Researcher: The target, ribonuclease Z from Flavobacteriaceae, ends in a phenylalanine, an aromatic ring at the edge of the binding site.

The target sequence is: MEITRKDNYSILTYDSGDMADFATYLTKHHTDFEKDNVIVDVLDHGDLDVKELLMFLEISDLHRANKRSFVIASNPVSVENLPQELMIAPTLREAEDIINMEELERELGF

The starting minibinder is: METEEEERKKKRKELRERNYRRREKRGKKAEEKFDKFVEKHEGDDDEETKKKAKKRGELLKKMKGYIALQLLKLLQ

Here is the predicted structure of the unmutated complex.
Amino acid sequence: MEITRKDNYSILTYDSGDMADFATYLTKHHTDFEKDNVIVDVLDHGDLDVKELLMFLEISDLHRANKRSFVIASNPVSVENLPQELMIAPTLREAEDIINMEELERELGF
Amino acid sequence: METEEEERKKKRKELRERNYRRREKRGKKAEEKFDKFVEKHEGDDDEETKKKAKKRGELLKKMKGYIALQLLKLLQ
Repeated sequence: MEITRKDNYSILTYDSGDMADFATYLTKHHTDFEKDNVIVDVLDHGDLDVKELLMFLEISDLHRANKRSFVIASNPVSVENLPQELMIAPTLREAEDIINMEELERELGF
Repeated sequence: METEEEERKKKRKELRERNYRRREKRGKKAEEKFDKFVEKHEGDDDEETKKKAKKRGELLKKMKGYIALQLLKLLQ
């Protein structure tokens, strides 16, 4: 996992190994990232399916309960069975835009 | 290979549409909250209240900008 820090978010980049182990690692260590807005960059993995994205749902819920953004930057998947609470974008730029808009929502008191 | 690329394009558009609809819904909720704030403080001449209204209006405008950006990505 590589970490890239920006002004208002951190990018956690998947680099190798089992996707389930990566998702489990993030959940176990969520307190290391709970104060950051996070983009999980899995664009280099190739095509994920919905089952693999659902592995991040627990850490996503923990992050949002702490009033921070959690967005997955992923190659496109079918949206049919994708929970609305799971934020997924097909590019890093669109993931950044989700975070920036959510910061504005929080500033308004949402 | 061509079919796979076409499927990715379709999935990308569907994901962008999902993201646009979510942003639009959240933008409508933010606008409703802003309208209620303005209504609740109608007739207040307090400078702190005026500053809050101006700042919140500016934030709402920026949010609408992100909604427009996502729409442009969807129509691309």

How do they meet?

Modeller: The binder's first helix crosses the target's loops and strand from Pro76 to Pro90 and reaches that ring, Phe110. Its second lies along the target helix bearing Glu94, Met101 and Leu108. All structures and binding effects here are computed by a prediction model, not measured.

Researcher: The first trial changes the binder's Leu15 to Asp, Arg22 to Gln, Lys29 to Leu and Lys55 to His. How would you describe the impact on binding?

Modeller: Strongly negative, the prediction says. Leu15 nestles against target Val79, Ile88, Ala89 and Pro90, whereas Asp only grazes the first two, probably because a charge suits this nonpolar patch poorly. Gln22 loses target Met87, His55 loses the salt bridge to target Glu107, and the binder shifts. Leu29 does gain target Phe110.

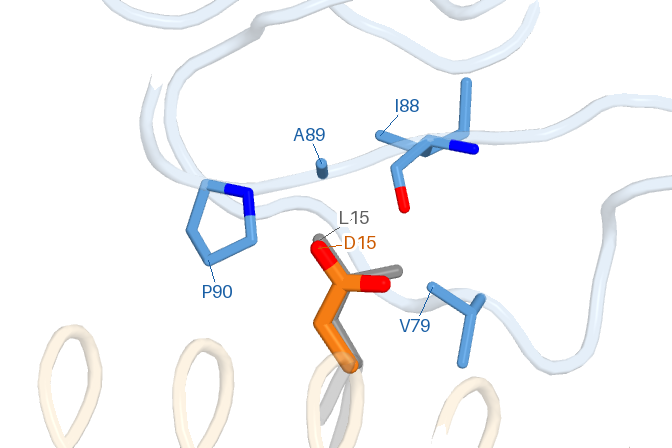
Leu15 to Asp beside Val79, Ile88, Ala89 and Pro90, with the old side chain gray, the new one orange and target residues blue. Each close-up shows one of several predicted models, with close polar atoms joined by dashes; a bond that most other predictions lack is treated as absent in the text.

Researcher: Back on the starting design, would Lys11 to Met with Gly27 to Lys make binding worse or better?

Modeller: Worse, as modelled. Met11 keeps target Pro76 and Val77 and adds Ser78, while Lys27 finds no lasting partner. Binder Arg23 loses its hydrogen bond to the target Glu94 backbone, but the contacts offer no clear explanation.

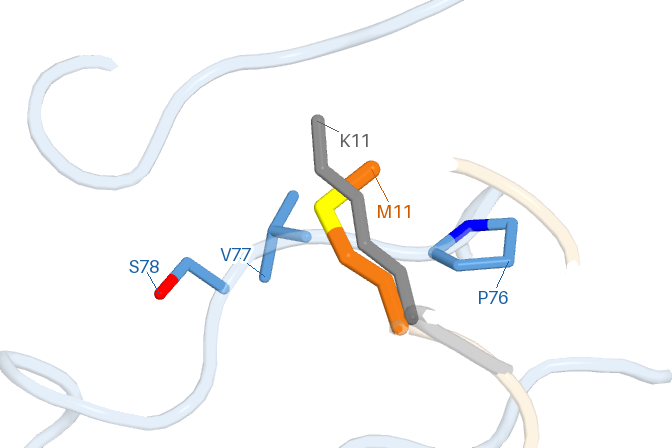
Lys11 to Met, with target Pro76, Val77 and Ser78.

Researcher: Could Arg18 to Pro with Tyr66 to Glu weaken the interaction?

Modeller: Yes, it is predicted to weaken it greatly, leaving no reliable placement. Arg18 normally hydrogen-bonds to the target backbone at Pro83 and Leu86, and Tyr66 covers target Asp97, Asn100, Met101 and Leu104. Proline may disrupt the first helix, and Glu would bring negative charge near Asp97. Either could be responsible.

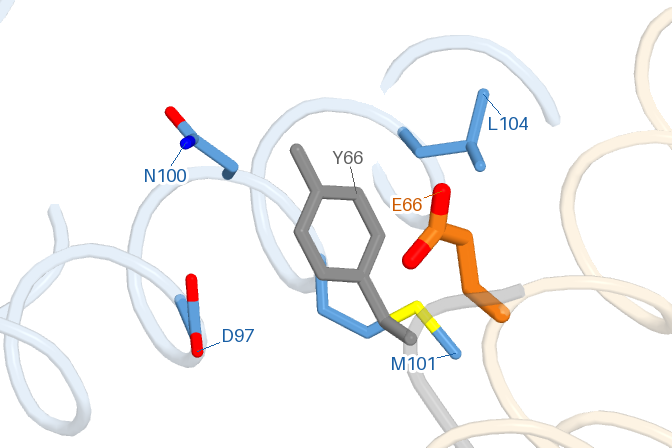
Tyr66 to Glu, with target Asp97, Asn100, Met101 and Leu104.

Researcher: Should I prioritize Arg18 to Leu with Arg26 to Lys?

Modeller: No particular reason; predicted binding is about unchanged. Lys26 preserves the salt bridges to target Glu102 and Glu105. Leu18 keeps target Val79 but cannot make the backbone hydrogen bonds. Binder Arg22 takes those over, which may compensate.

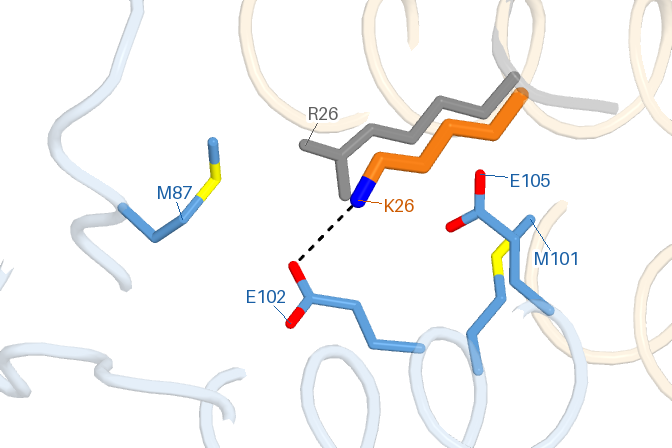
Arg26 to Lys, with target Met87, Met101, Glu102 and Glu105.

Researcher: Explain what Arg8 to Asn, Leu15 to Ala, Asn19 to Phe and Arg23 to Ile do together.

Modeller: They severely impair modelled binding. Asn8 loses the salt bridge to target Asp47, and little Ala15 rests only on target Pro76. Phe19 trades a hydrogen bond to the target Ile88 backbone for packing around Pro90, while Ile23 retains target Ile98 and Met101. The binder moves, suggesting that the new packing cannot replace the lost anchors.

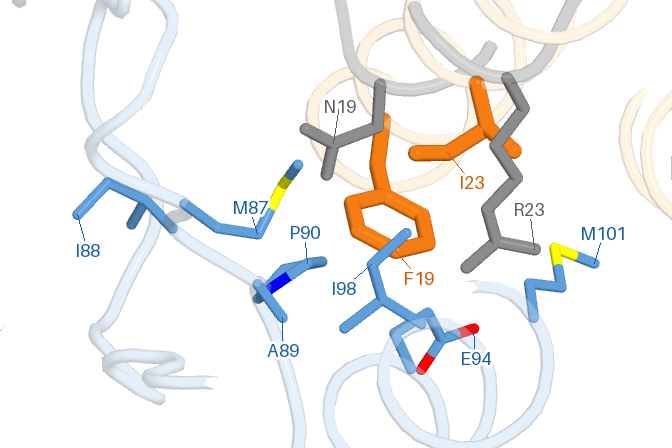
Asn19 to Phe and Arg23 to Ile, with target residues including Ile88, Pro90, Ile98 and Met101.

Researcher: What is the impact of Arg26 to Ile with Leu59 to Ile?

Modeller: Positive, most likely, in the prediction. Ile26 gives up both salt bridges but lies against target Met101 and Glu105. Ile59 adds target Leu104 to its contacts with Glu107 and Leu108. Covering the helix's nonpolar face may be worth more than those charge pairs, though neither replacement is tested alone. This becomes the best design so far, and both carry forward.

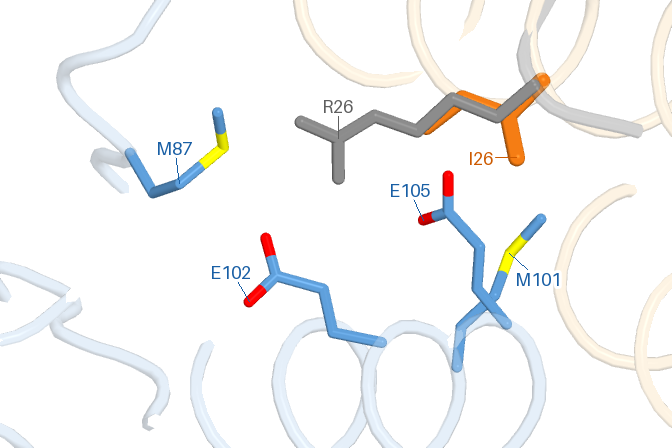
Arg26 to Ile, with target Met87, Met101, Glu102 and Glu105.

Researcher: On that design, would Lys29 to Arg with Arg56 to Gln be worse or better?

Modeller: Neither, by the prediction. Arg29 gains target Phe110 while Gln56 releases it and keeps target Leu108. Binder Ile26 and Ala30 also reach the ring, so its partners seem interchangeable. Neither replacement is kept.

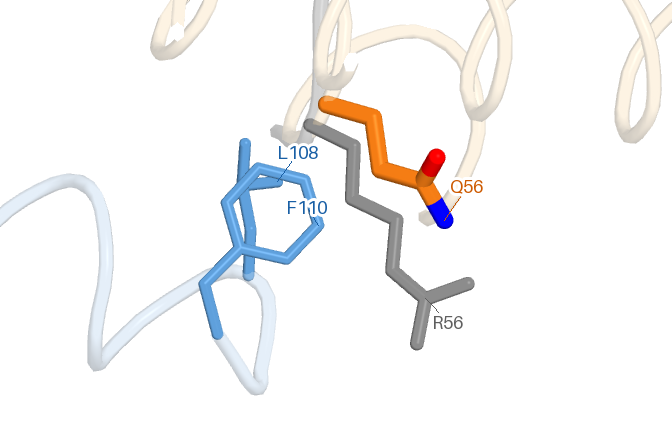
Arg56 to Gln, with target Leu108 and Phe110.

Researcher: Could Ala30 to Pro with Arg56 to Lys weaken the interaction?

Modeller: Yes, a large weakening is expected. The contacts hardly show why: Lys56 keeps target Leu108 and Phe110 and adds a backbone hydrogen bond, and Pro30 also meets Leu108. I suspect proline, which lacks the amide hydrogen a helix needs, strains the first helix.

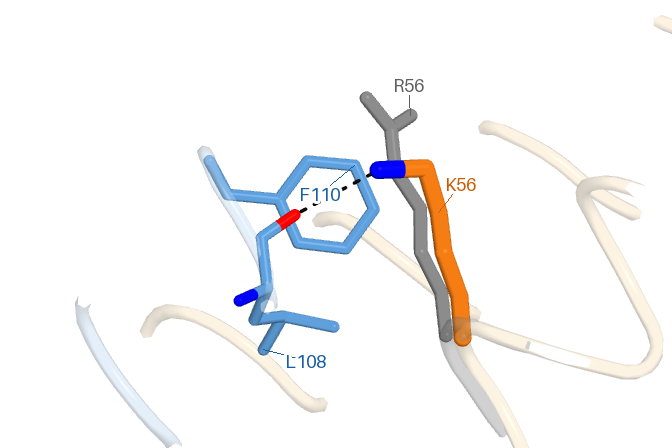
Arg56 to Lys, with target Leu108 and Phe110.

Researcher: Should I prioritize a design with Arg12 to Gln, Ala30 to Ile, Ile59 to Met and Ile67 to Met?

Modeller: No, deprioritize it; predicted binding falls. Gln12 adds a hydrogen bond to target Asn75, Ile30 packs against target Glu105, Leu108 and Phe110, and Met59 keeps its partners. However, Met67 only brushes target Met101, and binder Ile26 leaves it. Uncovering that methionine may outweigh the gains.

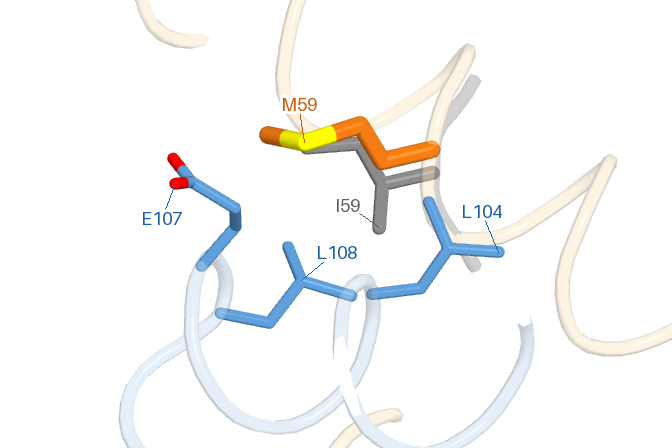
Ile59 to Met, with target Leu104, Glu107 and Leu108.

Researcher: Explain what Leu15 to Arg with Ile26 to Tyr does.

Modeller: It sharply impairs predicted binding, and no trustworthy arrangement emerges. Arg would put a long, charged side chain into Leu15's nonpolar patch, and Tyr might crowd target Met101 and Glu105, where Ile26 sits. Both explanations are inferences.

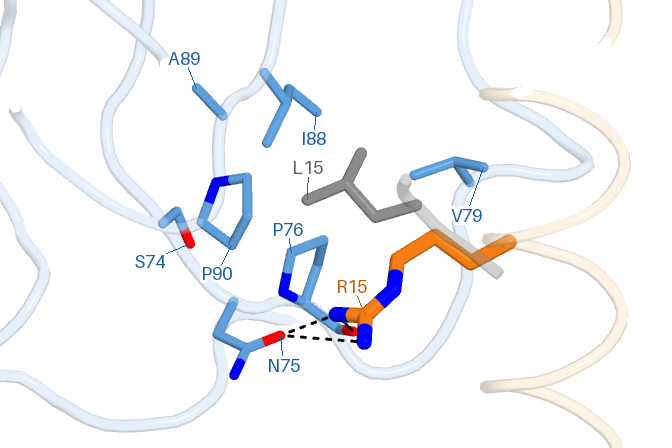
Leu15 to Arg, with target residues including Pro76, Val79, Ile88 and Pro90.

Researcher: How would you describe the impact of Arg16 to Lys with Leu69 to Asn?

Modeller: Very negative, as computed. Lys16 stays on target Pro90 but loses the salt bridge to Glu94, perhaps because it is shorter than Arg. Leu69 only skims target Asp97, so Asn may matter more by destabilizing the binder's helices. Binder Lys55 also loses its bridge to target Glu107.

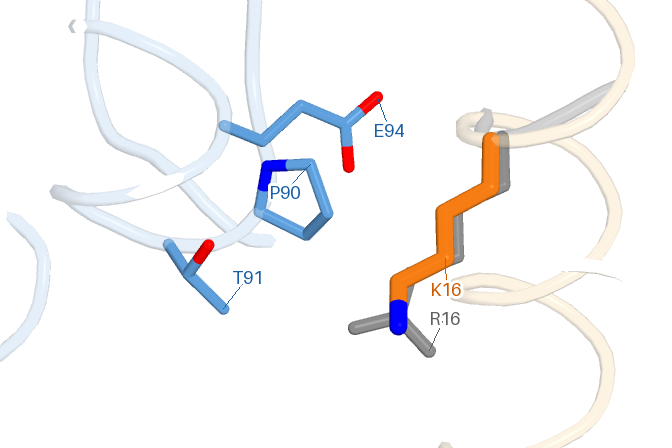
Arg16 to Lys, with target Pro90, Thr91 and Glu94.

Researcher: Would Glu14 to Ser with Tyr66 to Val make binding worse or better?

Modeller: Worse, the model predicts. Position 14 just grazes target Val79 either way. Val66 keeps only target Met101, losing Asp97, Leu104 and the hydrogen bond to Asn100. It is probably too small to span the tyrosine's surface.

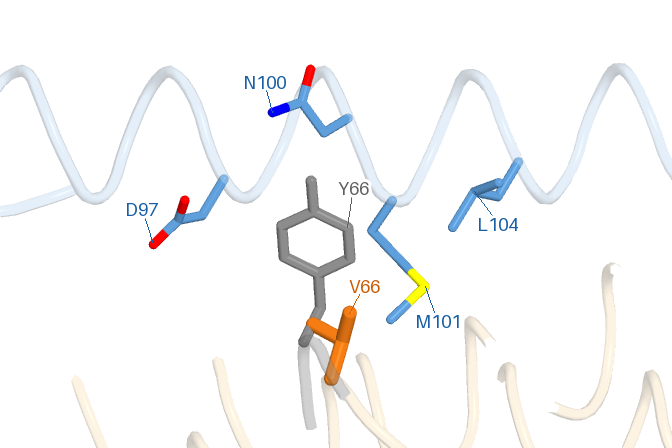
Tyr66 to Val, with target Asp97, Asn100, Met101 and Leu104.

Researcher: Could Arg8 to Asn, Arg18 to Leu, Arg23 to Val and Met63 to Tyr weaken the interaction?

Modeller: Yes, the modelled weakening is large. Asn8 loses target Asp47, Leu18 the backbone hydrogen bonds, Val23 target Asp97, and Tyr63 target Glu105. Leu18 was tolerated earlier in different company, so I lean toward the other three or the accumulated losses.

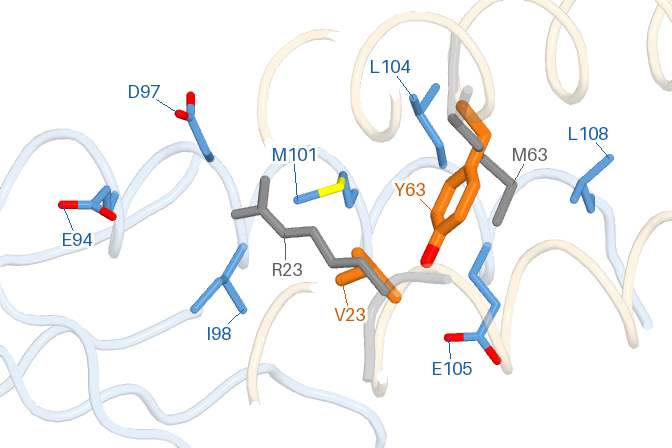
Met63 to Tyr and Arg23 to Val, with target residues including Asp97, Met101, Leu104 and Glu105.

Researcher: Should I prioritize Arg16 to Ala with Arg56 to Gln?

Modeller: No; expected binding drops. Ala16 loses both target Pro90 and the Glu94 salt bridge, while Gln56 again releases target Phe110. Since Gln56 featured in a neutral trial, losing Arg16 is the likelier cause.

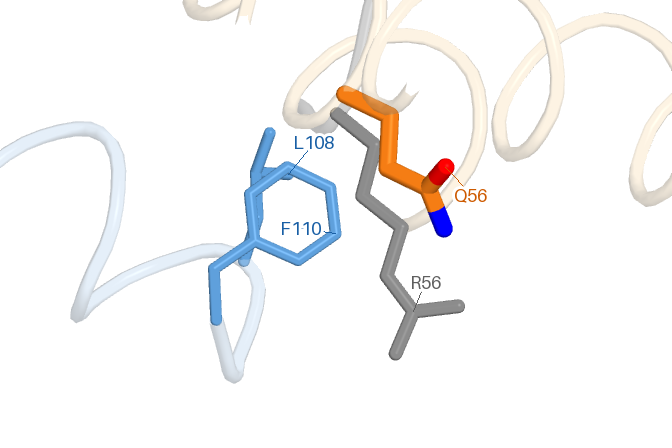
Arg56 to Gln, with target Leu108 and Phe110.

Researcher: Explain what Glu14 to Lys, Arg23 to Phe, Lys25 to Arg and Lys73 to Leu do.

Modeller: They enhance predicted binding. Phe23 keeps target Asp97 and Met101 and adds Ile98, plausibly because a broad ring suits that largely nonpolar surface. Leu73 still rests on target Glu94, while Lys14 and Arg25 only brush target Val79 and Gln84, respectively. The added positive charge at position 14 might also suit this acidic target. Credit belongs to the group, and all four carry forward in the new best design so far.

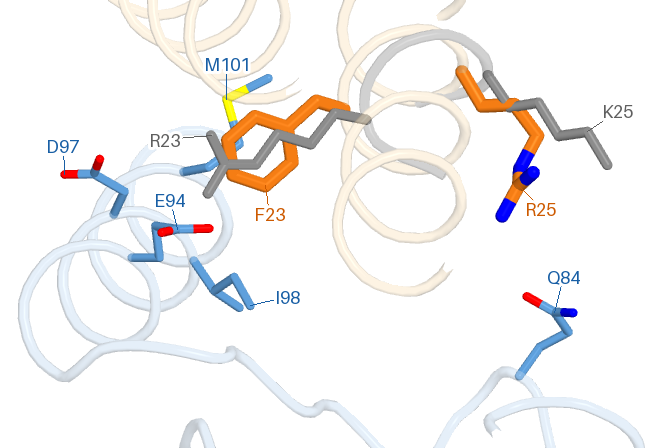
Arg23 to Phe and Lys25 to Arg, with target Gln84, Glu94, Asp97, Ile98 and Met101.

Researcher: From there, what is the impact of Arg12 to Thr, Met63 to Val, Tyr66 to His and Leu73 to Pro?

Modeller: Heavily negative, as predicted. Thr12 loses a hydrogen bond to target Asn75, Val63 loses target Glu105 and Leu108, and His66 retains only packing with target Asn100. Pro73 nearly leaves target Glu94 and may fray the helix. Smaller side chains probably leave the target helix poorly covered.

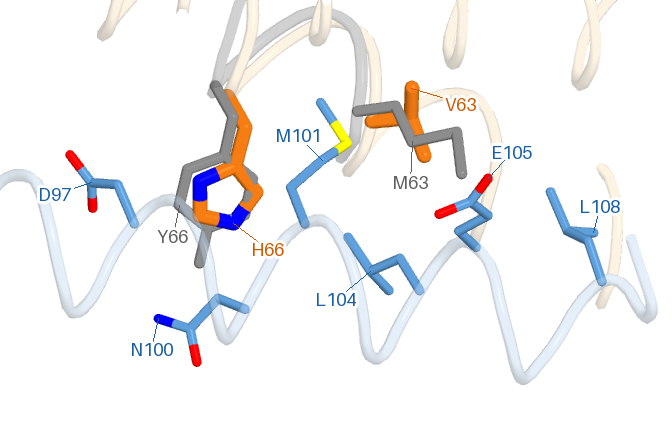
Tyr66 to His and Met63 to Val, with target residues including Asn100, Met101, Leu104 and Leu108.

Researcher: Would Lys11 to Arg with Leu72 to Glu be worse or better?

Modeller: Neither; modelled binding stays similar. Arg11 keeps target Val77 and adds a salt bridge to Asp47, which may contribute little because it lies at the interface's edge. Position 72 has no stable target contact either way. Neither replacement is kept.

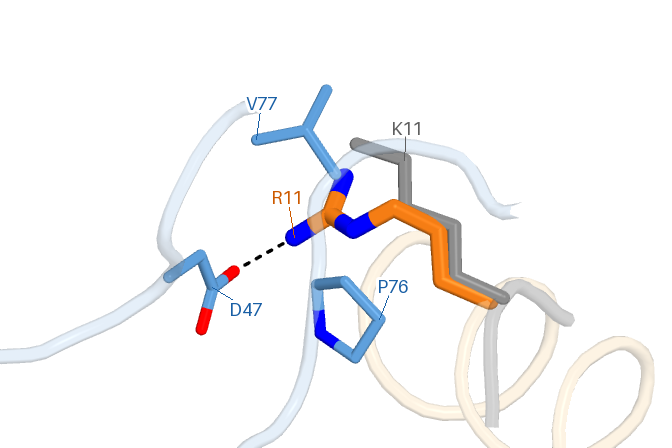
Lys11 to Arg, with target Asp47, Pro76 and Val77.

Researcher: Which design is best overall?

Modeller: The one combining Glu14 to Lys, Arg23 to Phe, Lys25 to Arg, Arg26 to Ile, Leu59 to Ile and Lys73 to Leu. It is predicted to bind better than the start, with a confidently modelled interface.

Its sequence is: METEEEERKKKRKKLRERNYRRFERIGKKAEEKFDKFVEKHEGDDDEETKKKAKKRGEILKKMKGYIALQLLLLLQ

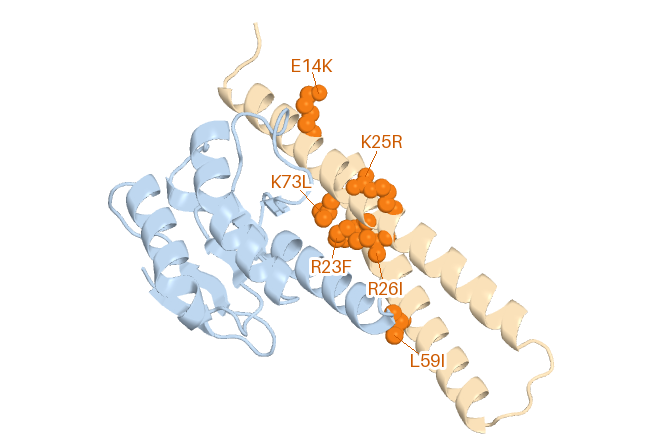
The final complex, with the target pale blue, the binder pale orange and side chains that differ from the start as orange spheres.

Researcher: What does this target want from a binder?

Modeller: The predictions favor nonpolar cover on two surfaces, though every inference comes from grouped replacements. Binder Leu15 fills the target patch around Val79, Ile88 and Pro90. Binder Phe23, Ile26, Ile59, Met63 and Ile67 cover the target helix from Ile98 to Leu108, alongside a large aromatic, Tyr66, that hydrogen-bonds to Asn100.

They also favor polar anchors: binder Arg16 paired with target Glu94, Arg8 with target Asp47, and Asn19 and Arg18 bonding to the target backbone, although Arg22 can stand in for Arg18. Contacts around target Phe110 look more flexible. The predictions argue against charge or a tiny side chain at binder position 15, shrinking positions 16, 63 or 66, and proline within either helix.